The surface that the binder covered, on a bacterial DUF433 domain-containing protein, was built from helices, a short connecting loop and the C-terminal tail. It mixed exposed hydrophobic side chains with charges of both signs, and the binder was an antibody Fv. All structures here were modelled, so every effect on binding is a prediction rather than a measurement.

The target sequence: MTSIVRIVHSDPDILGGTPVFVGTRVPIRTLLDYLETGDSLNVFLEHFPSVSREQAIAVTVISL

The starting design: VH: QVQLVQSGAEVKKPGSSVKVSCKASGGSLDDIAGSWVRQAPGQGLEWMGGIVPILDLINYAQKFQGRVTITADESTSTAYMELSSLRSEDTAVYYCARATETTLLGGLEVWGQGTTVTVSS VL: QSVLTQPPSVSEAPRQRVTISCSGSSSDFERLYVNWYQQLPGKAPKLLIYYNKRRPSGVSDRFSGSKSGTSASLAISGLQSEDEADYYCAAYIRYEMSIVFGGGTQLTVL

This is the structural model for those sequences.
Amino acid sequence: MTSIVRIVHSDPDILGGTPVFVGTRVPIRTLLDYLETGDSLNVFLEHFPSVSREQAIAVTVISL
Amino acid sequence: QVQLVQSGAEVKKPGSSVKVSCKASGGSLDDIAGSWVRQAPGQGLEWMGGIVPILDLINYAQKFQGRVTITADESTSTAYMELSSLRSEDTAVYYCARATETTLLGGLEVWGQGTTVTVSS
Amino acid sequence: QSVLTQPPSVSEAPRQRVTISCSGSSSDFERLYVNWYQQLPGKAPKLLIYYNKRRPSGVSDRFSGSKSGTSASLAISGLQSEDEADYYCAAYIRYEMSIVFGGGTQLTVL
């Protein structure tokens, strides 16, 4: 089972504690915003290459 | 375009098991994040469980916990659903379905053709 | 328990507009993504609407979705005989990786 601590990180020094993908400064909310506007996962990953496909898919199946 | 092709119809006796296959083509193995949904005659859609192979994640609807097993074989791009201890109430059409890159938050955009399982003595 | 309630049936004349409602039983419904499926007789379901209001490629703009508060709606304009089908709303429970379907609505075009 994929652990949330492996995928999402909150640190007060990173965007004021906004949940980000581990190892990045990319908010997980950004992925949700892309999907909600009809953009594909591939477009998101092209725009945010620091995020892996595995990390992005994991956010779609875990609690924030 | 990903397509899902399911195994053929089955006639089973009560107490036996059935294993339905769902082969994907035209996509990558990590795109076999999918669900199994059944529909009894004249009834609505019922989610049975789902699998995300890239994450090794599987979840089952509580109703089927202990009787259903969902697996995936990345080398053949095929998912399987096995339902054990069959009863007449398990007579239904069984569908595999999955999201696409745009519908990842539960939008089942691609569906197999369905597999009719009839449980009768 | 998450329950999605739909009317069992609706009917409307050709070329008219019909709406099909979907209401959630819990306060969490407002935060859920609602999807809609069409199931023609003898066929597999087809995704019509995802994320409350978006249409997949190839779905007619006669189909539209909306969501407000504890209710979601599918609207079908310019009704055609080919629209006679069962329609299901569904909600995605992300933390459970699960989908809840409504009971379905049978549409008749008179």

Numbering ran sequentially along each chain, with no antibody scheme. Binder residues are marked VH or VL, and unmarked residues belong to the target. Each variant was built on the best design so far, the incumbent, and compared with it.

## Variant 1: VH E101V

With VH E101V, predicted affinity stayed put, and so did the incumbent. In CDR-H3, the glutamate had formed a salt bridge with R53 and hydrogen-bonded to the backbone of N42. Valine gave up both, but kept the main-chain hydrogen bond to L41 and rested against S40 and L41. That packing may have offset the lost polar contacts.

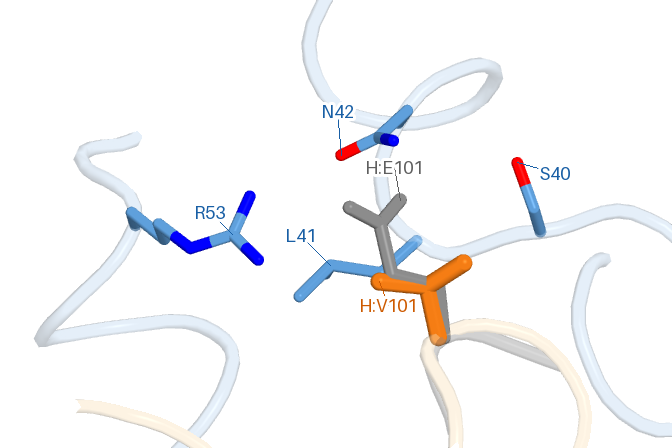
VH E101V is shown with target S40, L41, N42 and R53, with the old side chain gray, the new one orange and target residues blue. In every panel, a dashed line is a polar contact in that particular model; the text goes by what most predictions agree on, which may be fewer bonds.

## Variant 2: VL M97I

When VL M97I was introduced, modelled binding was essentially unchanged, and the swap was dropped. Methionine and isoleucine both lay against V61 from CDR-L3, so either hydrophobic shape seemed to serve.

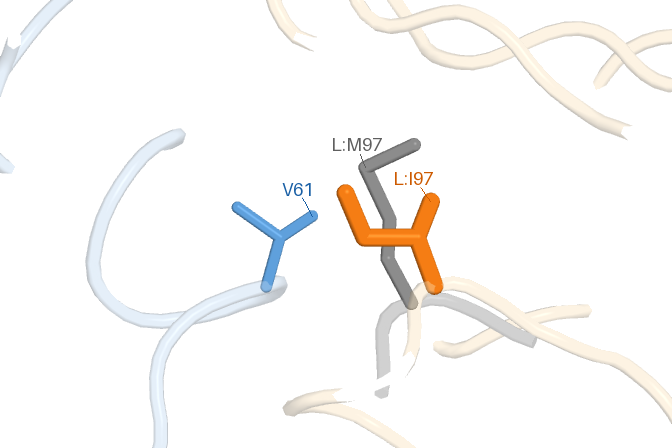
VL M97I is shown beside target V61.

## Variant 3: VH D56N

Predicted binding under VH D56N was preserved, which left the incumbent in place. This CDR-H2 aspartate had only grazed M1, and asparagine found no lasting partner. Removing a charge so far out on the rim apparently mattered little.

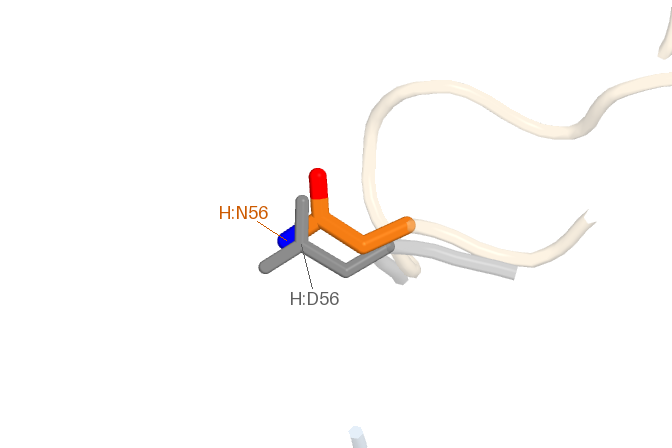
VH D56N is shown, with no target residue near enough to draw.

## Variant 4: VH L57F

The binder was next changed by VH L57F, with no net effect on computed binding, and the swap was not kept. Leucine in CDR-H2 had leaned on M1, while the larger ring reached V61 as well. There was room for it, but the extra contact brought no evident benefit.

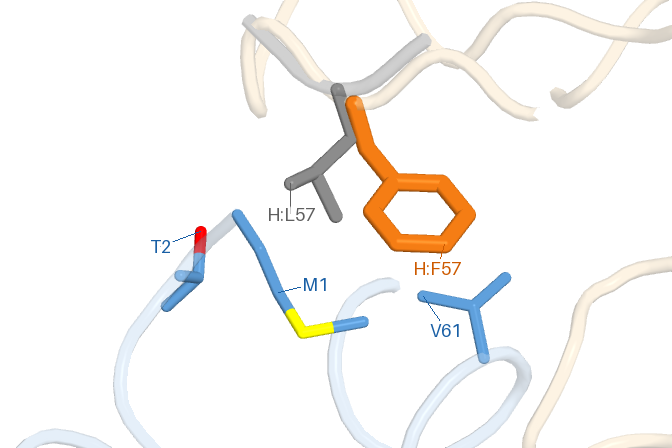
VH L57F is shown with target M1, T2 and V61.

## Variant 5: VH D56S + VL Y95E

The predicted effect of VH D56S + VL Y95E was that binding got stronger, and this variant became the incumbent. Serine made no stable contact, and the CDR-L3 glutamate only brushed S63, where tyrosine had packed.

Nearby, VL Y92 moved its hydrogen bond from the backbone of T60 to that of V61 and settled against V61, while VL R94 traded T60 for S63. A better seating of CDR-L3 may explain the gain, though neither swap could be credited alone.

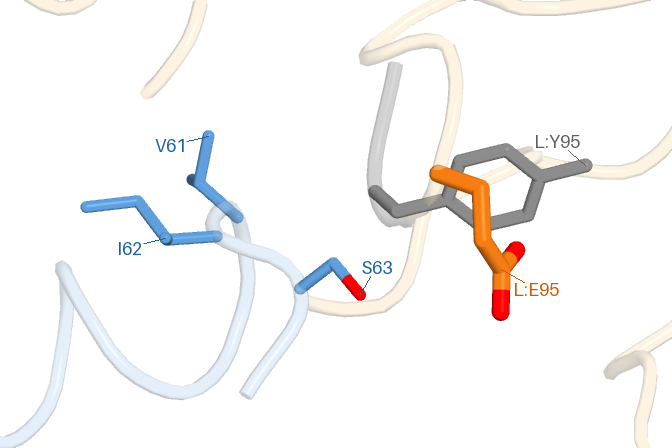
VL Y95E is shown with target V61, I62 and S63.

## Variant 6: VH L105W

VH L105W seemed to leave predicted affinity lower, and it was discarded. From CDR-H3, leucine had nestled against L32, L35 and T60. Tryptophan met only V61, and its neighbour VH L104 lost T60. The indole was probably too bulky to sit where leucine had.

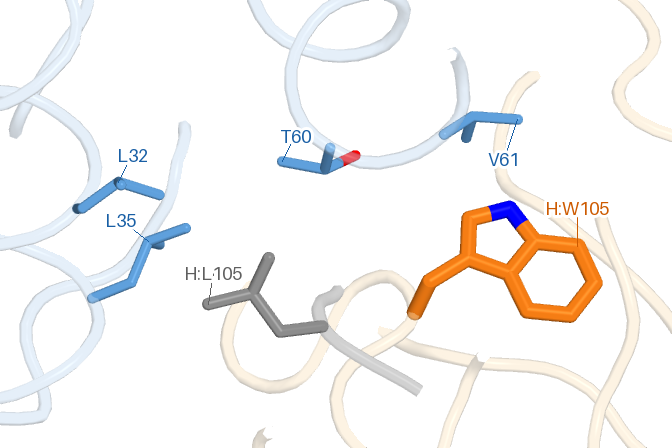
VH L105W is shown with target L32, L35, T60 and V61.

## Variant 7: VH L55R + VL Y51N

With VH L55R + VL Y51N, expected affinity fell sharply, so the incumbent stood. Arginine in CDR-H2 won a salt bridge with E54 but abandoned I57 and A58, and VH I54 also came away from that helix. In CDR-L2, asparagine hydrogen-bonded to the backbone of L35, where tyrosine had covered L35 and E36. Both swaps traded packing for a polar bond, apparently a poor exchange, though their shares could not be separated.

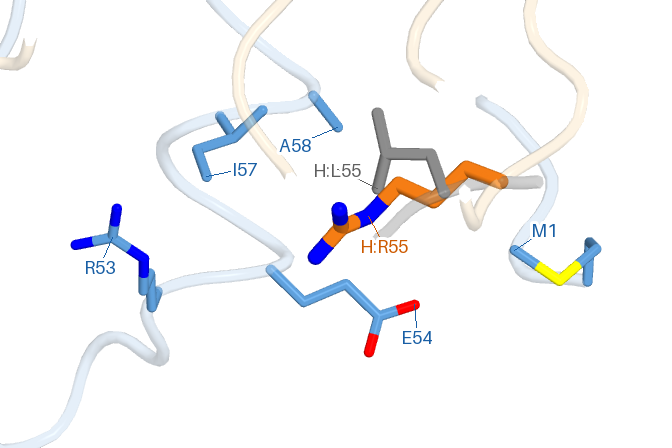
VH L55R is shown with target M1, R53, E54, I57 and A58.

## Variant 8: VH E101G

When VH E101G was introduced, modelled binding was greatly weakened, and glutamate stayed. Glycine held none of the links to L41, N42 or R53. The pose shifted, and VH D31 lost its own salt bridge with R53.

Since valine had been tolerated here, the missing charge was unlikely to be the whole cause. More plausibly, flexible glycine failed to hold the main chain in position against L41.

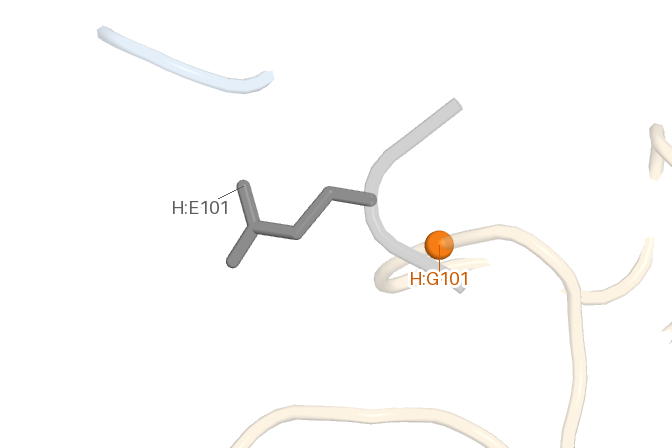
VH E101G is shown with the old binder laid onto the new pose, and no target residue near enough to draw.

## Variant 9: VH I54L + VH L104R

Predicted binding under VH I54L + VH L104R was severely impaired, and neither swap was kept. In CDR-H2, leucine only skimmed E54 and I57, where isoleucine had fitted. In CDR-H3, arginine kept L41 and reached I57, but left L35 and T60 and brought its positive charge near R53. Repulsion, looser packing or both could have been responsible.

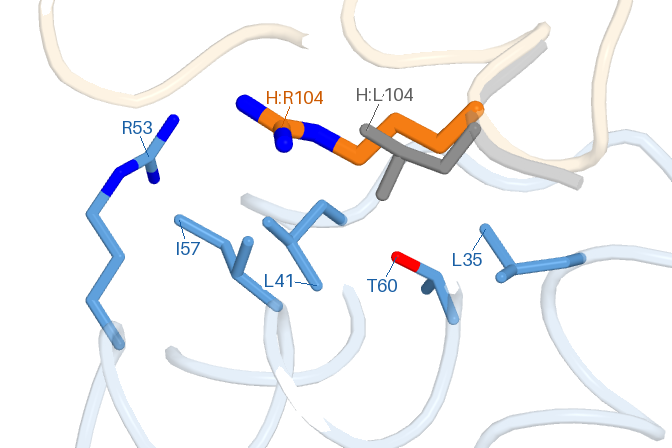
VH L104R is shown with target L35, L41, R53, I57 and T60.

## Variant 10: VH V52L + VL Y92Q

The binder was then changed by VH V52L + VL Y92Q. A large drop in computed binding followed, and the incumbent remained. The CDR-H2 leucine kept valine's contact with V61 and added I57. Glutamine, however, lost both the packing and the backbone hydrogen bond that tyrosine had made at V61, and merely grazed T60. That loss looked the likelier cause, although the pair could not prove it.

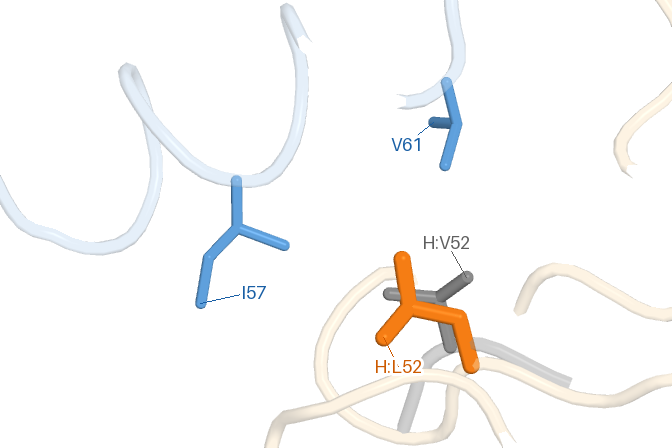
VH V52L is shown with target I57 and V61.

## Variant 11: VL Y33H

The expected effect of VL Y33H was that binding got weaker, so tyrosine was retained. Both rings, reaching from CDR-L1, lay on E36 and hydrogen-bonded to it, so the local contacts did not explain the decline. The effect may have been indirect, since VL Y92 slipped from V61 back to T60 and VL R94 let go of S63.

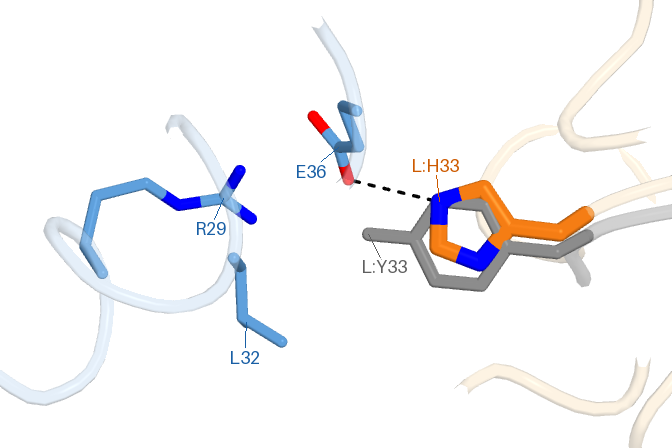
VL Y33H is shown with target R29, L32 and E36.

## Variant 12: VL R54V

VL R54V appeared to leave predicted affinity higher, and it joined the incumbent. The CDR-L2 arginine had lain across T37 and G38, hydrogen-bonding to the backbone of T37. Valine touched only G38.

Elsewhere, VH L55 and VH L105 gained V61 and VH E101 packed against N42, while CDR-H3 gave up contacts with L32, S40 and T60. Perhaps the compact side chain let the Fv settle better, but the contacts offered no clear explanation.

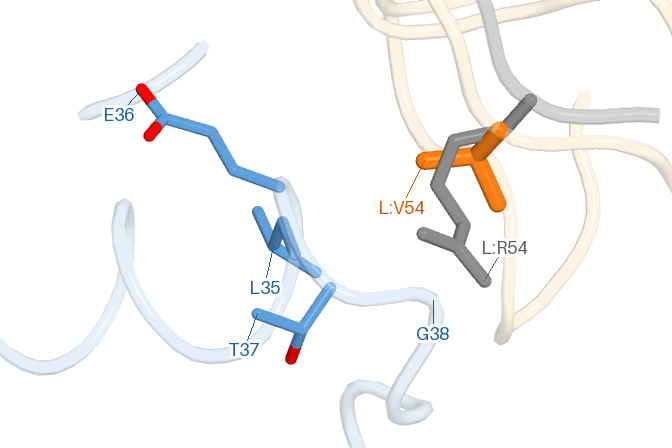
VL R54V is shown with target L35, E36, T37 and G38.

## Variant 13: VH E101Q + VL R94E

With VH E101Q + VL R94E, expected affinity decreased, and the pair was set aside. Glutamine kept the main-chain bond to L41 but lost the salt bridge with R53, as did VH D31. In CDR-L3, arginine had hydrogen-bonded to the backbone of V59 and stretched along T60 to L64, whereas glutamate reached only S63. Given the earlier tolerance of valine at VH 101, the lost grip on the tail was the main suspect, though it was not tested alone.

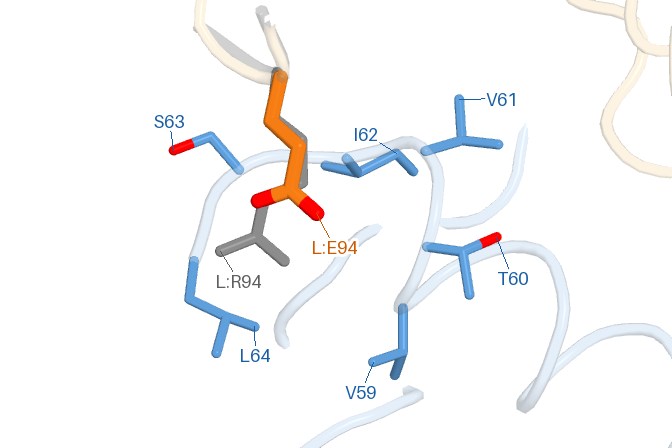
VL R94E is shown with target V59, T60, V61, I62, S63 and L64.

## Variant 14: VH L55K + VL Y51L

When VH L55K + VL Y51L was introduced, modelled binding was much weakened, and the incumbent held. Leucine at VL 51 preserved the packing on L35 and E36. Lysine, like arginine before it, paired with E54 while losing I57 and A58, and here V61 too. The repetition suggested that VH 55 needed a hydrophobic side chain, although VL Y51 had changed both times.

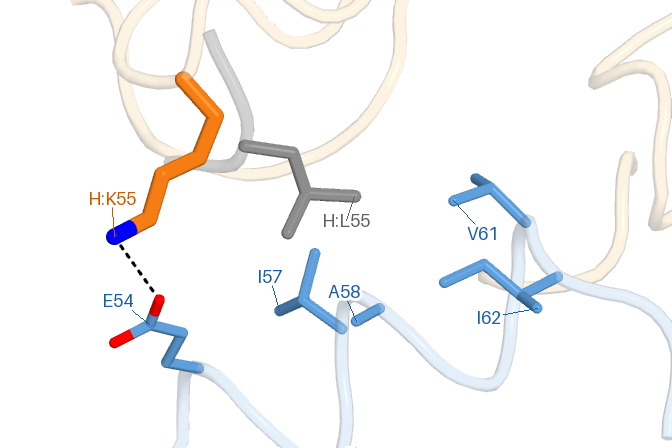
VH L55K is shown with target E54, I57, A58, V61 and I62.

## Variant 15: VH L104F + VL Y51D

Predicted binding under VH L104F + VL Y51D was badly impaired, and both swaps were dropped. Leucine had sat against L35 and L41, and tyrosine against L35 and E36. The variant could not be placed reliably on the target, so its contacts were unknown. Crowding by phenylalanine, or repulsion between aspartate and E36, remained conjecture.

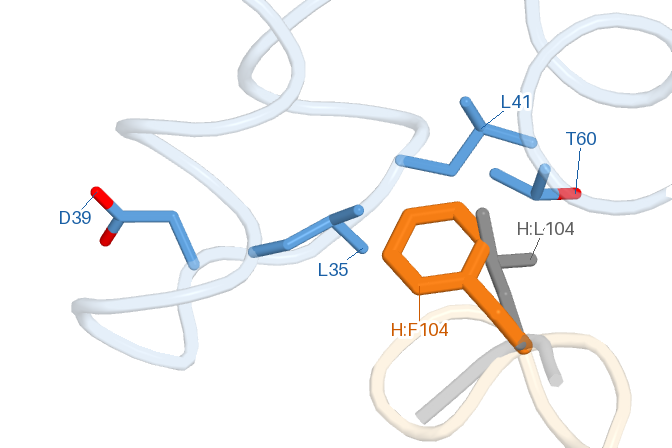
VH L104F is shown with target L35, D39, L41 and T60.

## Variant 16: VL Y33W + VL Y51S

The binder was changed by VL Y33W + VL Y51S, and computed binding declined, leaving the incumbent as it was. Tryptophan kept the hydrogen bond and packing at E36. Serine still touched E36, but replaced packing on L35 with a hydrogen bond to its backbone, and CDR-H2 loosened at R53, E54 and V61. Reduced cover of L35 may have contributed, though either swap could have disturbed the fit.

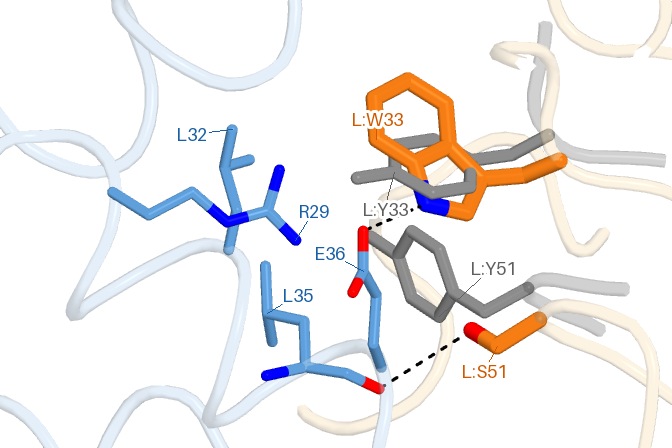
VL Y33W and VL Y51S are shown with target R29, L32, L35 and E36.

## Variant 17: VL Y92G

The predicted effect of VL Y92G was that binding got far weaker, and tyrosine stayed. Glycine offered neither the ring that had pressed on V61 nor the hydroxyl that could reach its backbone. The disruption spread to VH E101, which lost its main-chain bond to L41. Made alone, this swap supported the earlier suspicion that VL Y92 was an anchor.

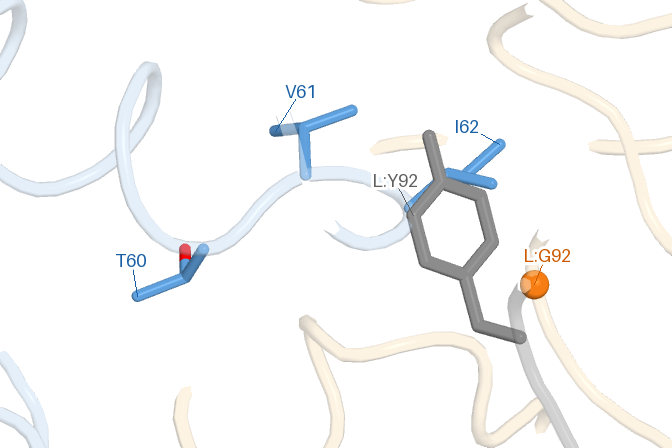
VL Y92G is shown with target T60, V61 and I62.

## What the target wanted

The best design was variant 12, carrying VH D56S + VL R54V + VL Y95E, and its predicted binding was far better than that of the start.

Its sequence: VH: QVQLVQSGAEVKKPGSSVKVSCKASGGSLDDIAGSWVRQAPGQGLEWMGGIVPILSLINYAQKFQGRVTITADESTSTAYMELSSLRSEDTAVYYCARATETTLLGGLEVWGQGTTVTVSS VL: QSVLTQPPSVSEAPRQRVTISCSGSSSDFERLYVNWYQQLPGKAPKLLIYYNKVRPSGVSDRFSGSKSGTSASLAISGLQSEDEADYYCAAYIREEMSIVFGGGTQLTVL

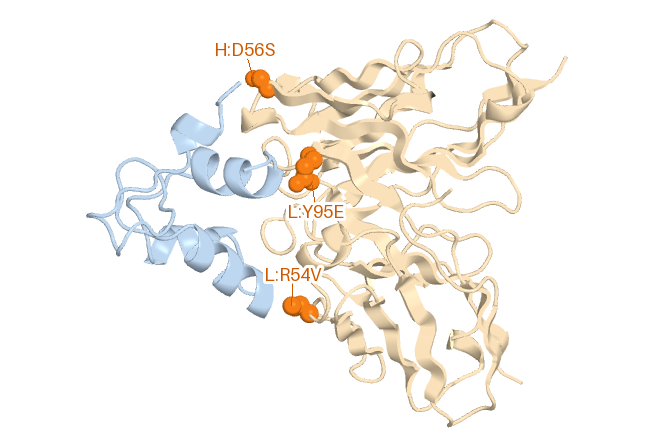
The whole final complex is shown with the target pale blue, the binder pale orange and side chains that differ from the start as orange spheres.

The predictions favored hydrophobic cover of I57, A58 and V61 by VH V52, VH I54 and VH L55, with leucines at VH 104 and VH 105 facing L35, L41 and V61. They favored tyrosine at VL 92 on V61, tyrosines at VL 33 and VL 51 around E36, and the long VL R94 along the tail. VH D31 and VH E101 paired with R53, though at VH 101 the main-chain bond to L41 seemed to matter more than charge. At the rim, they preferred a compact valine at VL 54 and, as a pair, serine at VH 56 with glutamate at VL 95.

The clearest things to avoid were glycine at VH 101 or VL 92, tryptophan at VH 105 and histidine at VL 33. On the less certain evidence of paired swaps, the predictions also argued against positive charge at VH 55 or VH 104, reversing the charge of VL R94, and replacing VL Y51.